# Side-Chain Preferences of an Antibody Modelled Against a Ribosomal Subunit Interface Protein

The starting design was an antibody Fv positioned against a largely helical face of a bacterial ribosomal subunit interface protein. All structures and binding outcomes were computed rather than measured. Residues are numbered sequentially along each chain, without an antibody numbering scheme.

Target: MQVQVNIDRSVQGGEKLTEFATSELETSLARFDGWVTRVEVHFTEETAAKGEDLRCAIEARPSGAQPVVVSHHASTAGEACVMAVKKLHKALDTRYSKAHDHKGADSIRHQDAGEPLDDVAEELTGEPLAK

Starting design: VH: EVQLVQSGAEVKKPGESLNISCKASGYTFTSYNIAWVRQLPGKGLEWMGIIYPGISVIRYSPSFQGQVTISADKSISTAYLQWRSLKASDSAVYYCARGGPSPFGLDLWGRGTLVTVSS VL: QSVLTQPPSVSGAPGQRVTISCAGSSSNVFDVFGVYWYQQLPGTAPKLLIYGNSKRPSGVPDRFSGSKSGTSASLAITGLQAEDEADYYCQSPDADGQGHLVFGTGTKVTVL

The predicted pose of the binder on its target:
Amino acid sequence: MQVQVNIDRSVQGGEKLTEFATSELETSLARFDGWVTRVEVHFTEETAAKGEDLRCAIEARPSGAQPVVVSHHASTAGEACVMAVKKLHKALDTRYSKAHDHKGADSIRHQDAGEPLDDVAEELTGEPLAK
Amino acid sequence: EVQLVQSGAEVKKPGESLNISCKASGYTFTSYNIAWVRQLPGKGLEWMGIIYPGISVIRYSPSFQGQVTISADKSISTAYLQWRSLKASDSAVYYCARGGPSPFGLDLWGRGTLVTVSS
Amino acid sequence: QSVLTQPPSVSGAPGQRVTISCAGSSSNVFDVFGVYWYQQLPGTAPKLLIYGNSKRPSGVPDRFSGSKSGTSASLAITGLQAEDEADYYCQSPDADGQGHLVFGTGTKVTVL
């Protein structure tokens, strides 16, 4: 997958933050490689409650589906990044299950926001994908 | 109550296998990470690796890659640290710890598992 | 893998202030990822004292404070008490972008 990182001028970290965000996305989203071809990350500094002024917003573009957009505010850019990636993984997992896991009783697709399966098959999601 | 309960102390010989466990309770296991931390006798803390149970991602410190196996069983909210063949130099206390209000901060710790490996 | 360097020991009398330094290898590590501090009382597991450079978890007294400047971070303990005698560790993610966590070398605080 192709990862583009945009860091607002007010946000510290430069190349180190770019390398971290790229690595975090590539590692955490490895299951979706080939389906999600592009991911765009934006780091901005915004005044937020509790002094969580750093925002990480991520847009992912899965093939044959609407873009997925998530964001998270935190006190550091690294923390905002990890939490936003975690949200993104959950959202993509839900859409991946609907797009690739429909061994149901019939051919009718269900497009609700239900919890998906993990790539290890027995692993679960954020509403715990319990066994 | 929110806690990590580790398996009991182990006395082993070199070459034996070992599996120690860390059972989480009182919180959603798949919403947090679990790190393993070694403390050699009289020494500091060493990060060994981390598992992200919710996304099935495991990362190892370069010093421990290939030396141990980290895993989890989500159905029983339990993380594991395993050796195929123990060495005397593996004698230490091993902690599991949860990533907390920040993904980089370890806000909840087990009491530790003392592992003694001796001839 | 990077190293976080701490003094091996510091000491102070009851009621005094002590500081513990944590020296990193990159000026951006603490700004981007934050520094975290742990207290380890003798014979016990570590306990998180400071996260995100300066924030305290619930139940941690405000006489513990964290700060950063450049490649260095600091933990201050004011109003030093006998129960503060412990080992203290800083920690931060590795700056190489792999998501590894790195603990500092540790500092023993002795209360005189």

In heavy-chain CDR-H3, Pro103 rested against target Glu79, Val82 and Met83, and Phe104 against Phe20, Gly78 and Val82. In CDR-H2, Ile55 met target Ser28 and His89, while Arg59 formed a salt bridge with Glu24. Light-chain Val32 and Phe33, in CDR-L1, covered target Leu17, Phe20 and Gly78. Each mutant was built on and compared with the best design so far, termed the incumbent.

## 1. Heavy-chain 104 and light-chain 31

Mutating heavy-chain phenylalanine 104 to glutamate and light-chain aspartate 31 to glutamine made predicted binding much weaker. The pose shifted, and Glu104 kept none of the ring's contacts with target Phe20, Gly78 and Val82, a nonpolar patch that probably suits a carboxylate poorly. Gln31 remained peripheral, near target Gln12.

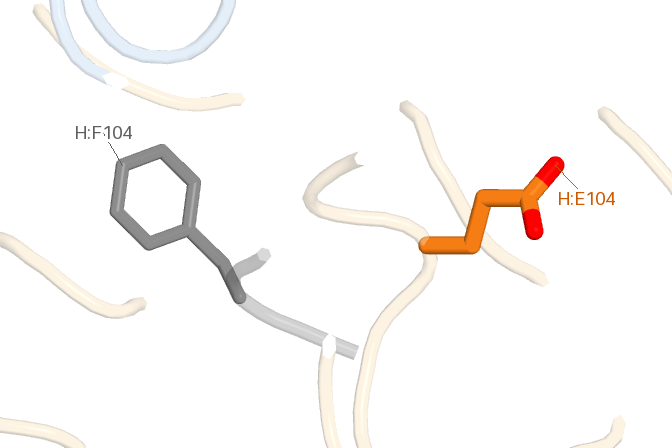
Heavy-chain phenylalanine 104 (gray, old binder laid onto the new pose) to glutamate (orange), with no target residue (otherwise blue) close enough to draw. The close-ups each come from a single predicted structure, whose polar contacts are dashed; the discussion ignores those that don't recur across predictions.

## 2. Heavy-chain 31 and light-chain 31

Heavy-chain serine 31 to tyrosine, with light-chain aspartate 31 to phenylalanine, came out far behind in the prediction. The serine had grazed target Lys86, and the aspartate Gln12 and Thr76. Aromatic rings may have crowded these edges, but the mutant could not be placed reliably enough to tell.

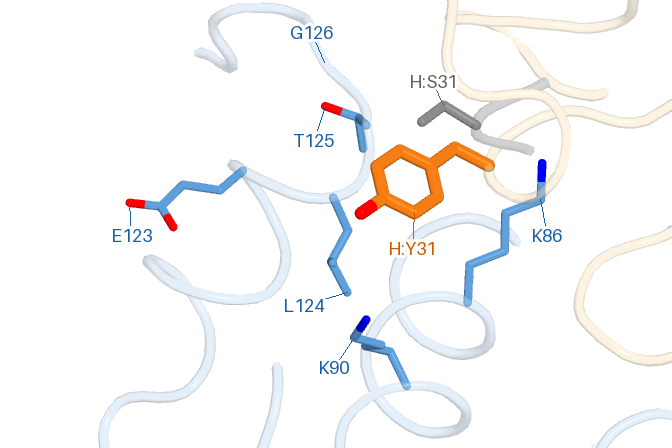
Heavy-chain serine 31 to tyrosine, with target Lys86, Lys90 and Glu123 to Gly126.

## 3. Heavy-chain 54 and 59

Changing heavy-chain glycine 54 to valine and arginine 59 to serine was expected to reduce affinity. Serine, short and neutral, lost the salt bridge to target Glu24 and the contact with Thr27, a plausible cause. However, Val54 also lost a faint contact with target His89, and the pose moved.

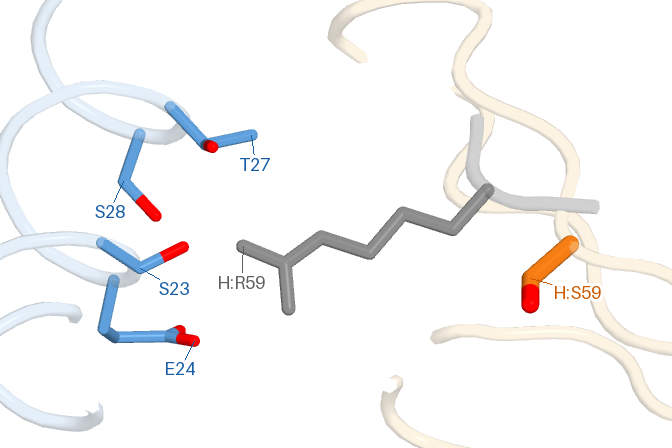
Heavy-chain arginine 59 to serine, with target Ser23, Glu24, Thr27 and Ser28.

## 4. Heavy-chain 103 and light-chain 31

Predicted binding was weaker with heavy-chain proline 103 to methionine and light-chain aspartate 31 to asparagine. Met103 retained target Val82 but lost Glu79 and Met83, suggesting that a flexible chain fitted less well than the compact ring. Asn31 gained a hydrogen bond to target Gln12, evidently without compensating.

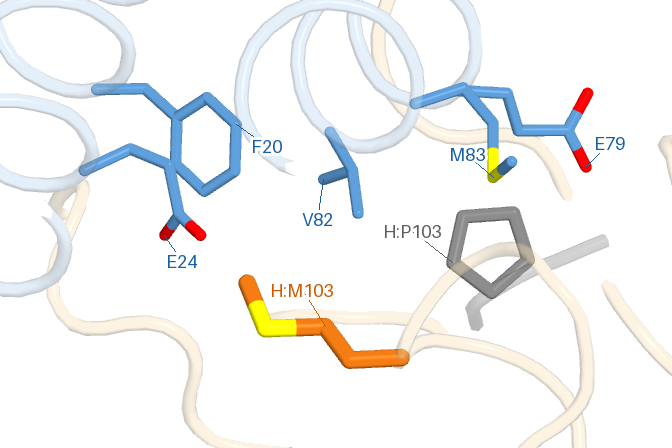
Heavy-chain proline 103 to methionine, with target Phe20, Glu24, Glu79, Val82 and Met83.

## 5. Heavy-chain 30 and light-chain 32

Heavy-chain threonine 30 to aspartate and light-chain valine 32 to leucine left predicted binding essentially unchanged. Position 30 stayed clear of the target. Leu32 exchanged target Leu17 for Gly13, added a backbone hydrogen bond to Thr76 and preserved the backbone pairing with Gly78, apparently an even trade. The starting design remained the incumbent.

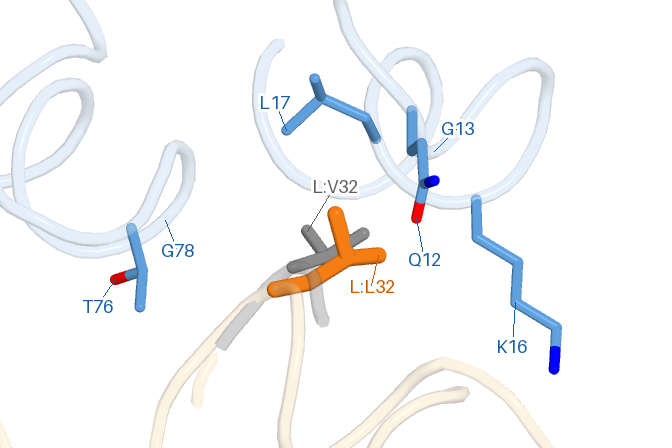
Light-chain valine 32 to leucine, with target Gly13, Leu17, Thr76 and Gly78.

## 6. Heavy-chain 101 and light-chain 54

The mutant carrying heavy-chain proline 101 to glutamate and light-chain serine 54 to asparagine came out ahead in the prediction and became the incumbent. Neither position held a steady target contact before or after, so direct contacts did not explain the gain. The pose shifted, perhaps because removing a proline let CDR-H3 settle differently.

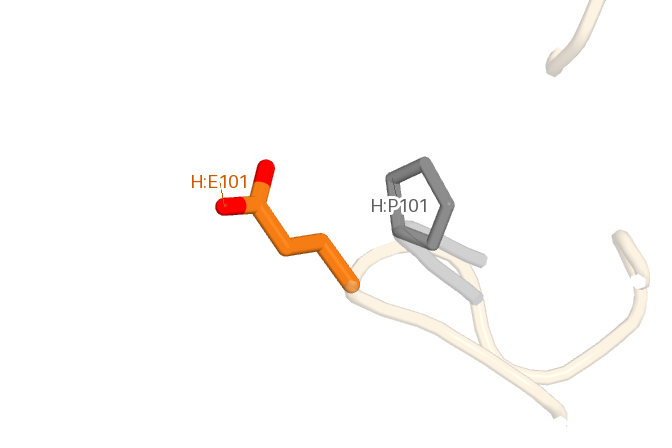
Heavy-chain proline 101 to glutamate, with no target residue close enough to draw.

## 7. Heavy-chain 58 and 104

Heavy-chain isoleucine 58 to valine and phenylalanine 104 to arginine weakened predicted binding. Arg104 kept target Phe20 and formed a salt bridge with Glu24, but left Gly78, Glu79 and Val82, while the shorter Val58 lost target Gly126. The new charge pair seemed a poor substitute for the lost packing.

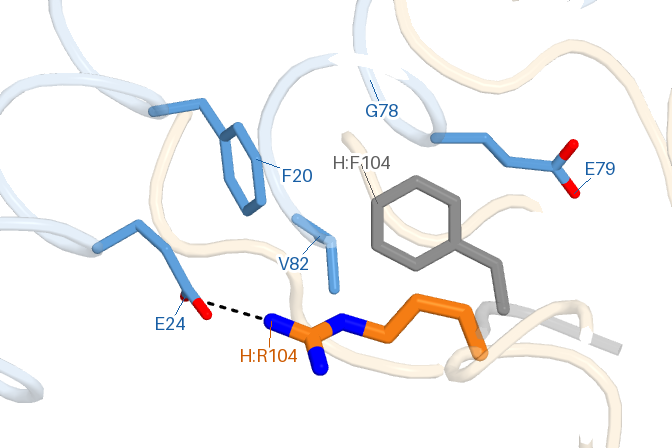
Heavy-chain phenylalanine 104 to arginine, with target Phe20, Glu24, Gly78, Glu79 and Val82.

## 8. Heavy-chain 103 and light-chain 53

With heavy-chain proline 103 to histidine and light-chain asparagine 53 to tyrosine, the design fell behind in the prediction. His103 lost target Val82 and Met83 and only brushed Glu79, to which heavy-chain Ser102 no longer hydrogen-bonded. Proline may therefore have positioned its neighbour as well. Tyr53 gave up a marginal contact with target Thr76.

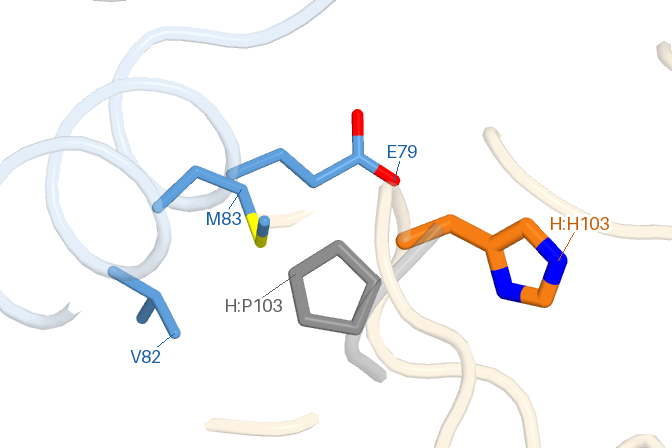
Heavy-chain proline 103 to histidine, with target Glu79, Val82 and Met83.

## 9. Heavy-chain 58 and light-chain 34

Heavy-chain isoleucine 58 to arginine and light-chain glycine 34 to lysine were expected to reduce affinity sharply. The isoleucine had touched target Gly126, and the glycine lay near Thr76. Long, charged side chains may have lacked room, but no dependable binding arrangement emerged to test that explanation.

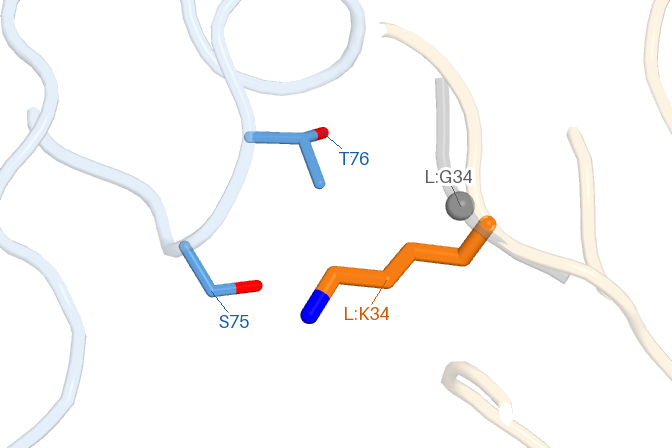
Light-chain glycine 34 to lysine, with target Ser75 and Thr76.

## 10. Heavy-chain 55 and light-chain 99

Heavy-chain isoleucine 55 to methionine and light-chain glycine 99 to isoleucine were expected to enhance affinity, and both were carried forward. In the incumbent, Ile55 had contacted only target His89, whereas the longer Met55 also reached Ser28 and Lys86. In CDR-L3, Ile99 settled against target Phe20, which glycine had scarcely reached, although heavy-chain Phe104 lost that residue. Either added nonpolar contact could have contributed.

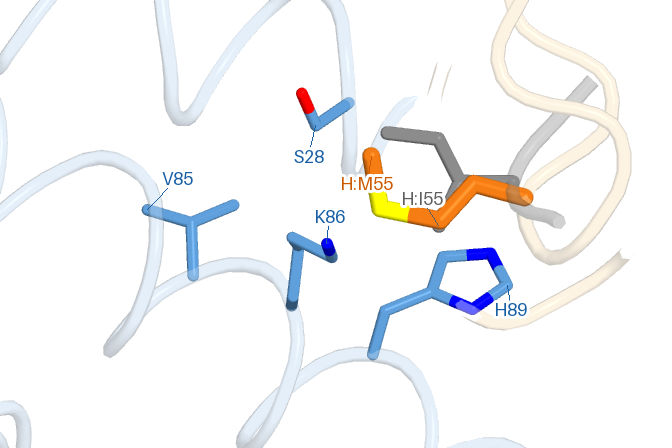
Heavy-chain isoleucine 55 to methionine, with target Ser28, Val85, Lys86 and His89.

## 11. Heavy-chain 103 and light-chain 99

Predicted binding was far weaker after mutating heavy-chain proline 103 to arginine and light-chain isoleucine 99 to valine. Arg103 paired with target Glu24 and kept Val82, but abandoned Glu79 and Met83. Heavy-chain Ser31 also lost its backbone hydrogen bond to target Lys86. Because Val99 still met target Phe20, the proline's removal was the likelier cause.

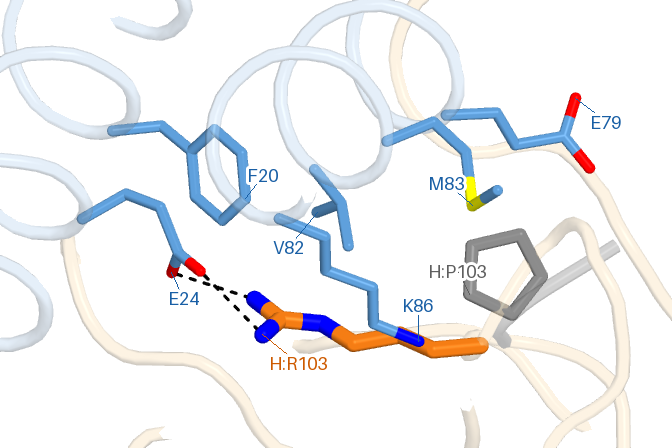
Heavy-chain proline 103 to arginine, with target Glu24, Glu79, Val82 and Met83.

## 12. Light-chain 95 and 98

Light-chain alanine 95 to methionine and glutamine 98 to asparagine came out level in the prediction and were not retained. Met95 extended over target Glu19 and Phe20, where alanine had made only slight contact with Phe20, while position 98 stayed loosely near target Ser23. Extra contact at this edge brought no evident benefit.

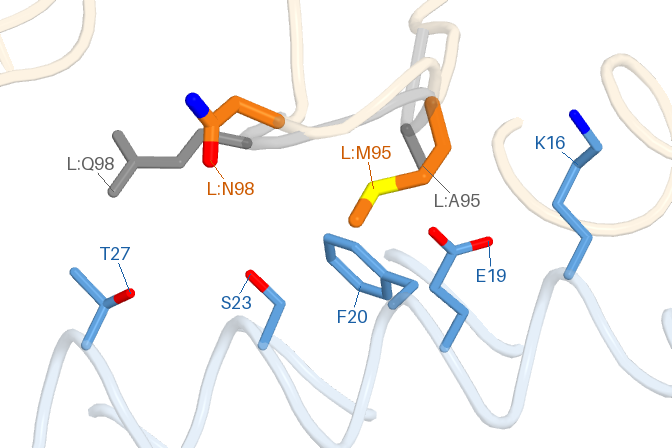
Light-chain alanine 95 to methionine and glutamine 98 to asparagine, with target Glu19, Phe20, Ser23 and Thr27.

## 13. Heavy-chain 103 and 104

Changing heavy-chain proline 103 to arginine and phenylalanine 104 to serine put the mutant far behind in the prediction. Arg103 held no stable contact, Ser104 merely skimmed target Glu79, and heavy-chain Ser102 lost its hydrogen bond there. Removing both rings probably stripped away the main packing around target Gly78, Val82 and Met83.

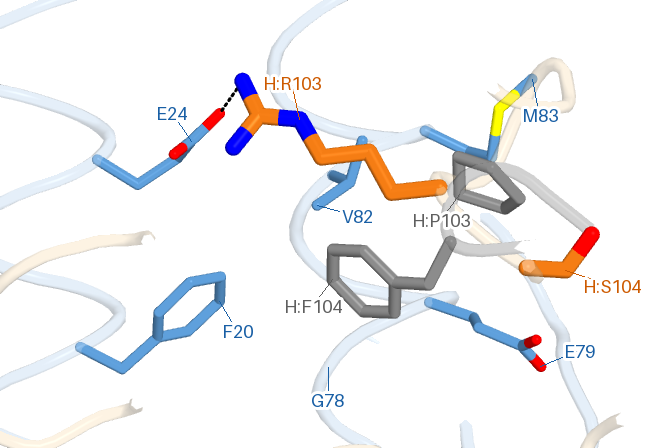
Heavy-chain proline 103 to arginine and phenylalanine 104 to serine, with target Phe20, Gly78, Glu79, Val82 and Met83.

## 14. Light-chain 27 and 53

Little change in affinity was expected from light-chain serine 27 to aspartate and asparagine 53 to serine, and the incumbent stood. Like the serine before it, Asp27 only grazed target Lys16, forming no salt bridge despite the opposite charge. Ser53 lost a tenuous contact with target Thr76. Both positions appeared peripheral.

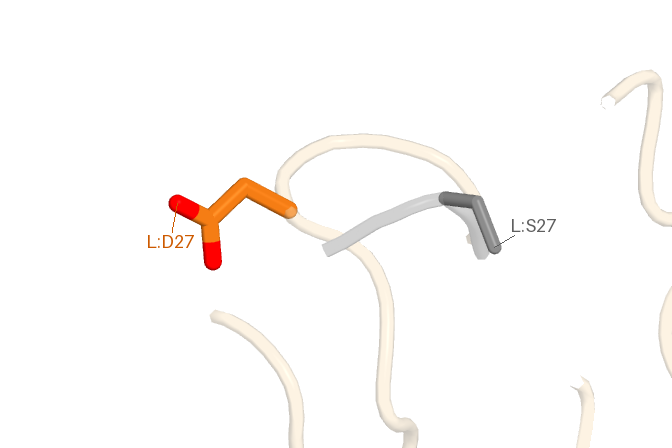
Light-chain serine 27 to aspartate, with the old binder laid onto the new pose and no target residue close enough to draw.

## 15. Heavy-chain 56 and 103

Heavy-chain serine 56 to asparagine and proline 103 to lysine gave much weaker predicted binding. Position 56 made no lasting contact in either form. Lys103 formed a salt bridge with target Glu24 and kept Val82, but lost Glu79 and Met83, and heavy-chain Ser102 again released target Glu79. The ion pair apparently could not replace proline's fit.

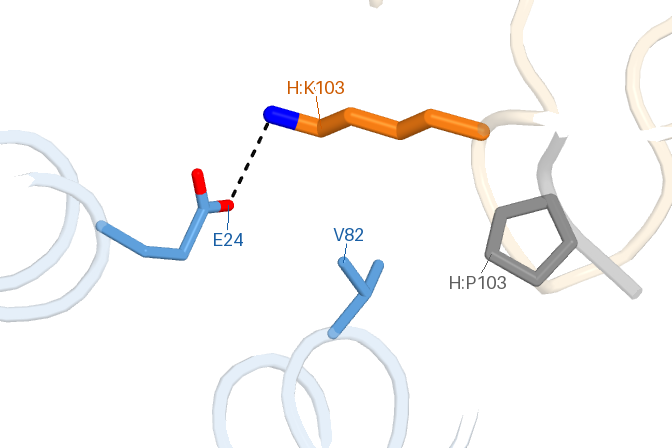
Heavy-chain proline 103 to lysine, with the old binder laid onto the new pose and target Glu24 and Val82 drawn.

## 16. Heavy-chain 104 and light-chain 99

Heavy-chain phenylalanine 104 to tryptophan and light-chain isoleucine 99 to glutamate strengthened predicted binding, and both were retained. Trp104 kept target Gly78, Glu79 and Val82, regained Phe20 and added a backbone hydrogen bond to Glu79. Glu99 still lay against target Phe20 but approached the like-charged Glu24. As the pose shifted, heavy-chain Tyr52 gained target Val82, and heavy-chain Val57 replaced Met55 at target Ser28. The larger ring plausibly drove the gain, although neither mutation was tested alone.

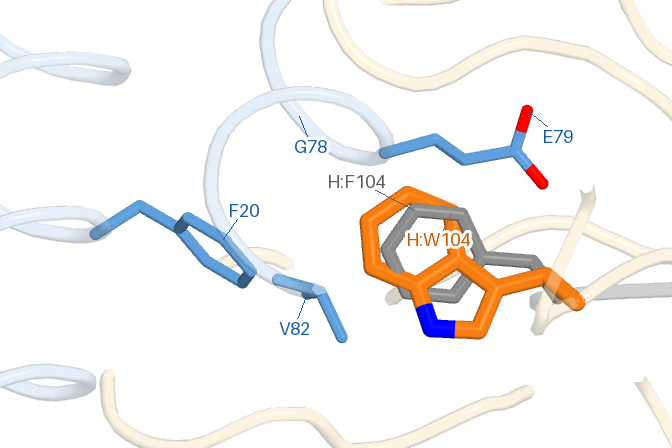
Heavy-chain phenylalanine 104 to tryptophan, with target Phe20, Gly78, Glu79 and Val82.

## The resulting design and what the target favors

The best design, mutant 16, came out far ahead of the start in the prediction, with a confidently modelled interface. It carried heavy-chain Met55, Glu101 and Trp104, and light-chain Asn54 and Glu99.

Final design: VH: EVQLVQSGAEVKKPGESLNISCKASGYTFTSYNIAWVRQLPGKGLEWMGIIYPGMSVIRYSPSFQGQVTISADKSISTAYLQWRSLKASDSAVYYCARGGESPWGLDLWGRGTLVTVSS VL: QSVLTQPPSVSGAPGQRVTISCAGSSSNVFDVFGVYWYQQLPGTAPKLLIYGNNKRPSGVPDRFSGSKSGTSASLAITGLQAEDEADYYCQSPDADGQEHLVFGTGTKVTVL

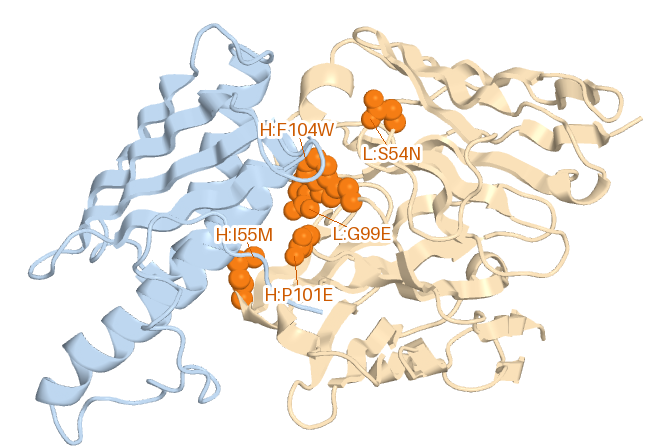
The whole final complex, with the target pale blue, the binder pale orange and side chains differing from the start as orange spheres.

Because mutations came in pairs, individual preferences remained inferences. The predictions chiefly favored close packing over target Phe20, Gly78, Glu79, Val82 and Met83, supplied by proline at heavy-chain 103 and a large aromatic residue at 104. Heavy-chain Ser102 and light-chain Tyr36 added hydrogen bonds to target Glu79.

Around this core, the favored design placed heavy-chain Arg59 against target Glu24 and a flexible nonpolar residue at heavy-chain 55 against target Lys86 and His89. Light-chain 32 accepted valine or leucine, keeping its backbone pairing with target Gly78, beside the aromatic Phe33. Light-chain 99 appeared to suit a side chain reaching target Phe20, with no demonstrated need for negative charge.

The predictions disfavored every replacement tried for heavy-chain Pro103, and small or charged residues at heavy-chain 104, even when either position gained a salt bridge to target Glu24. With less certainty, they also argued against aromatic rings at position 31 of both chains together, and against long cationic residues at heavy-chain 58 and light-chain 34 together.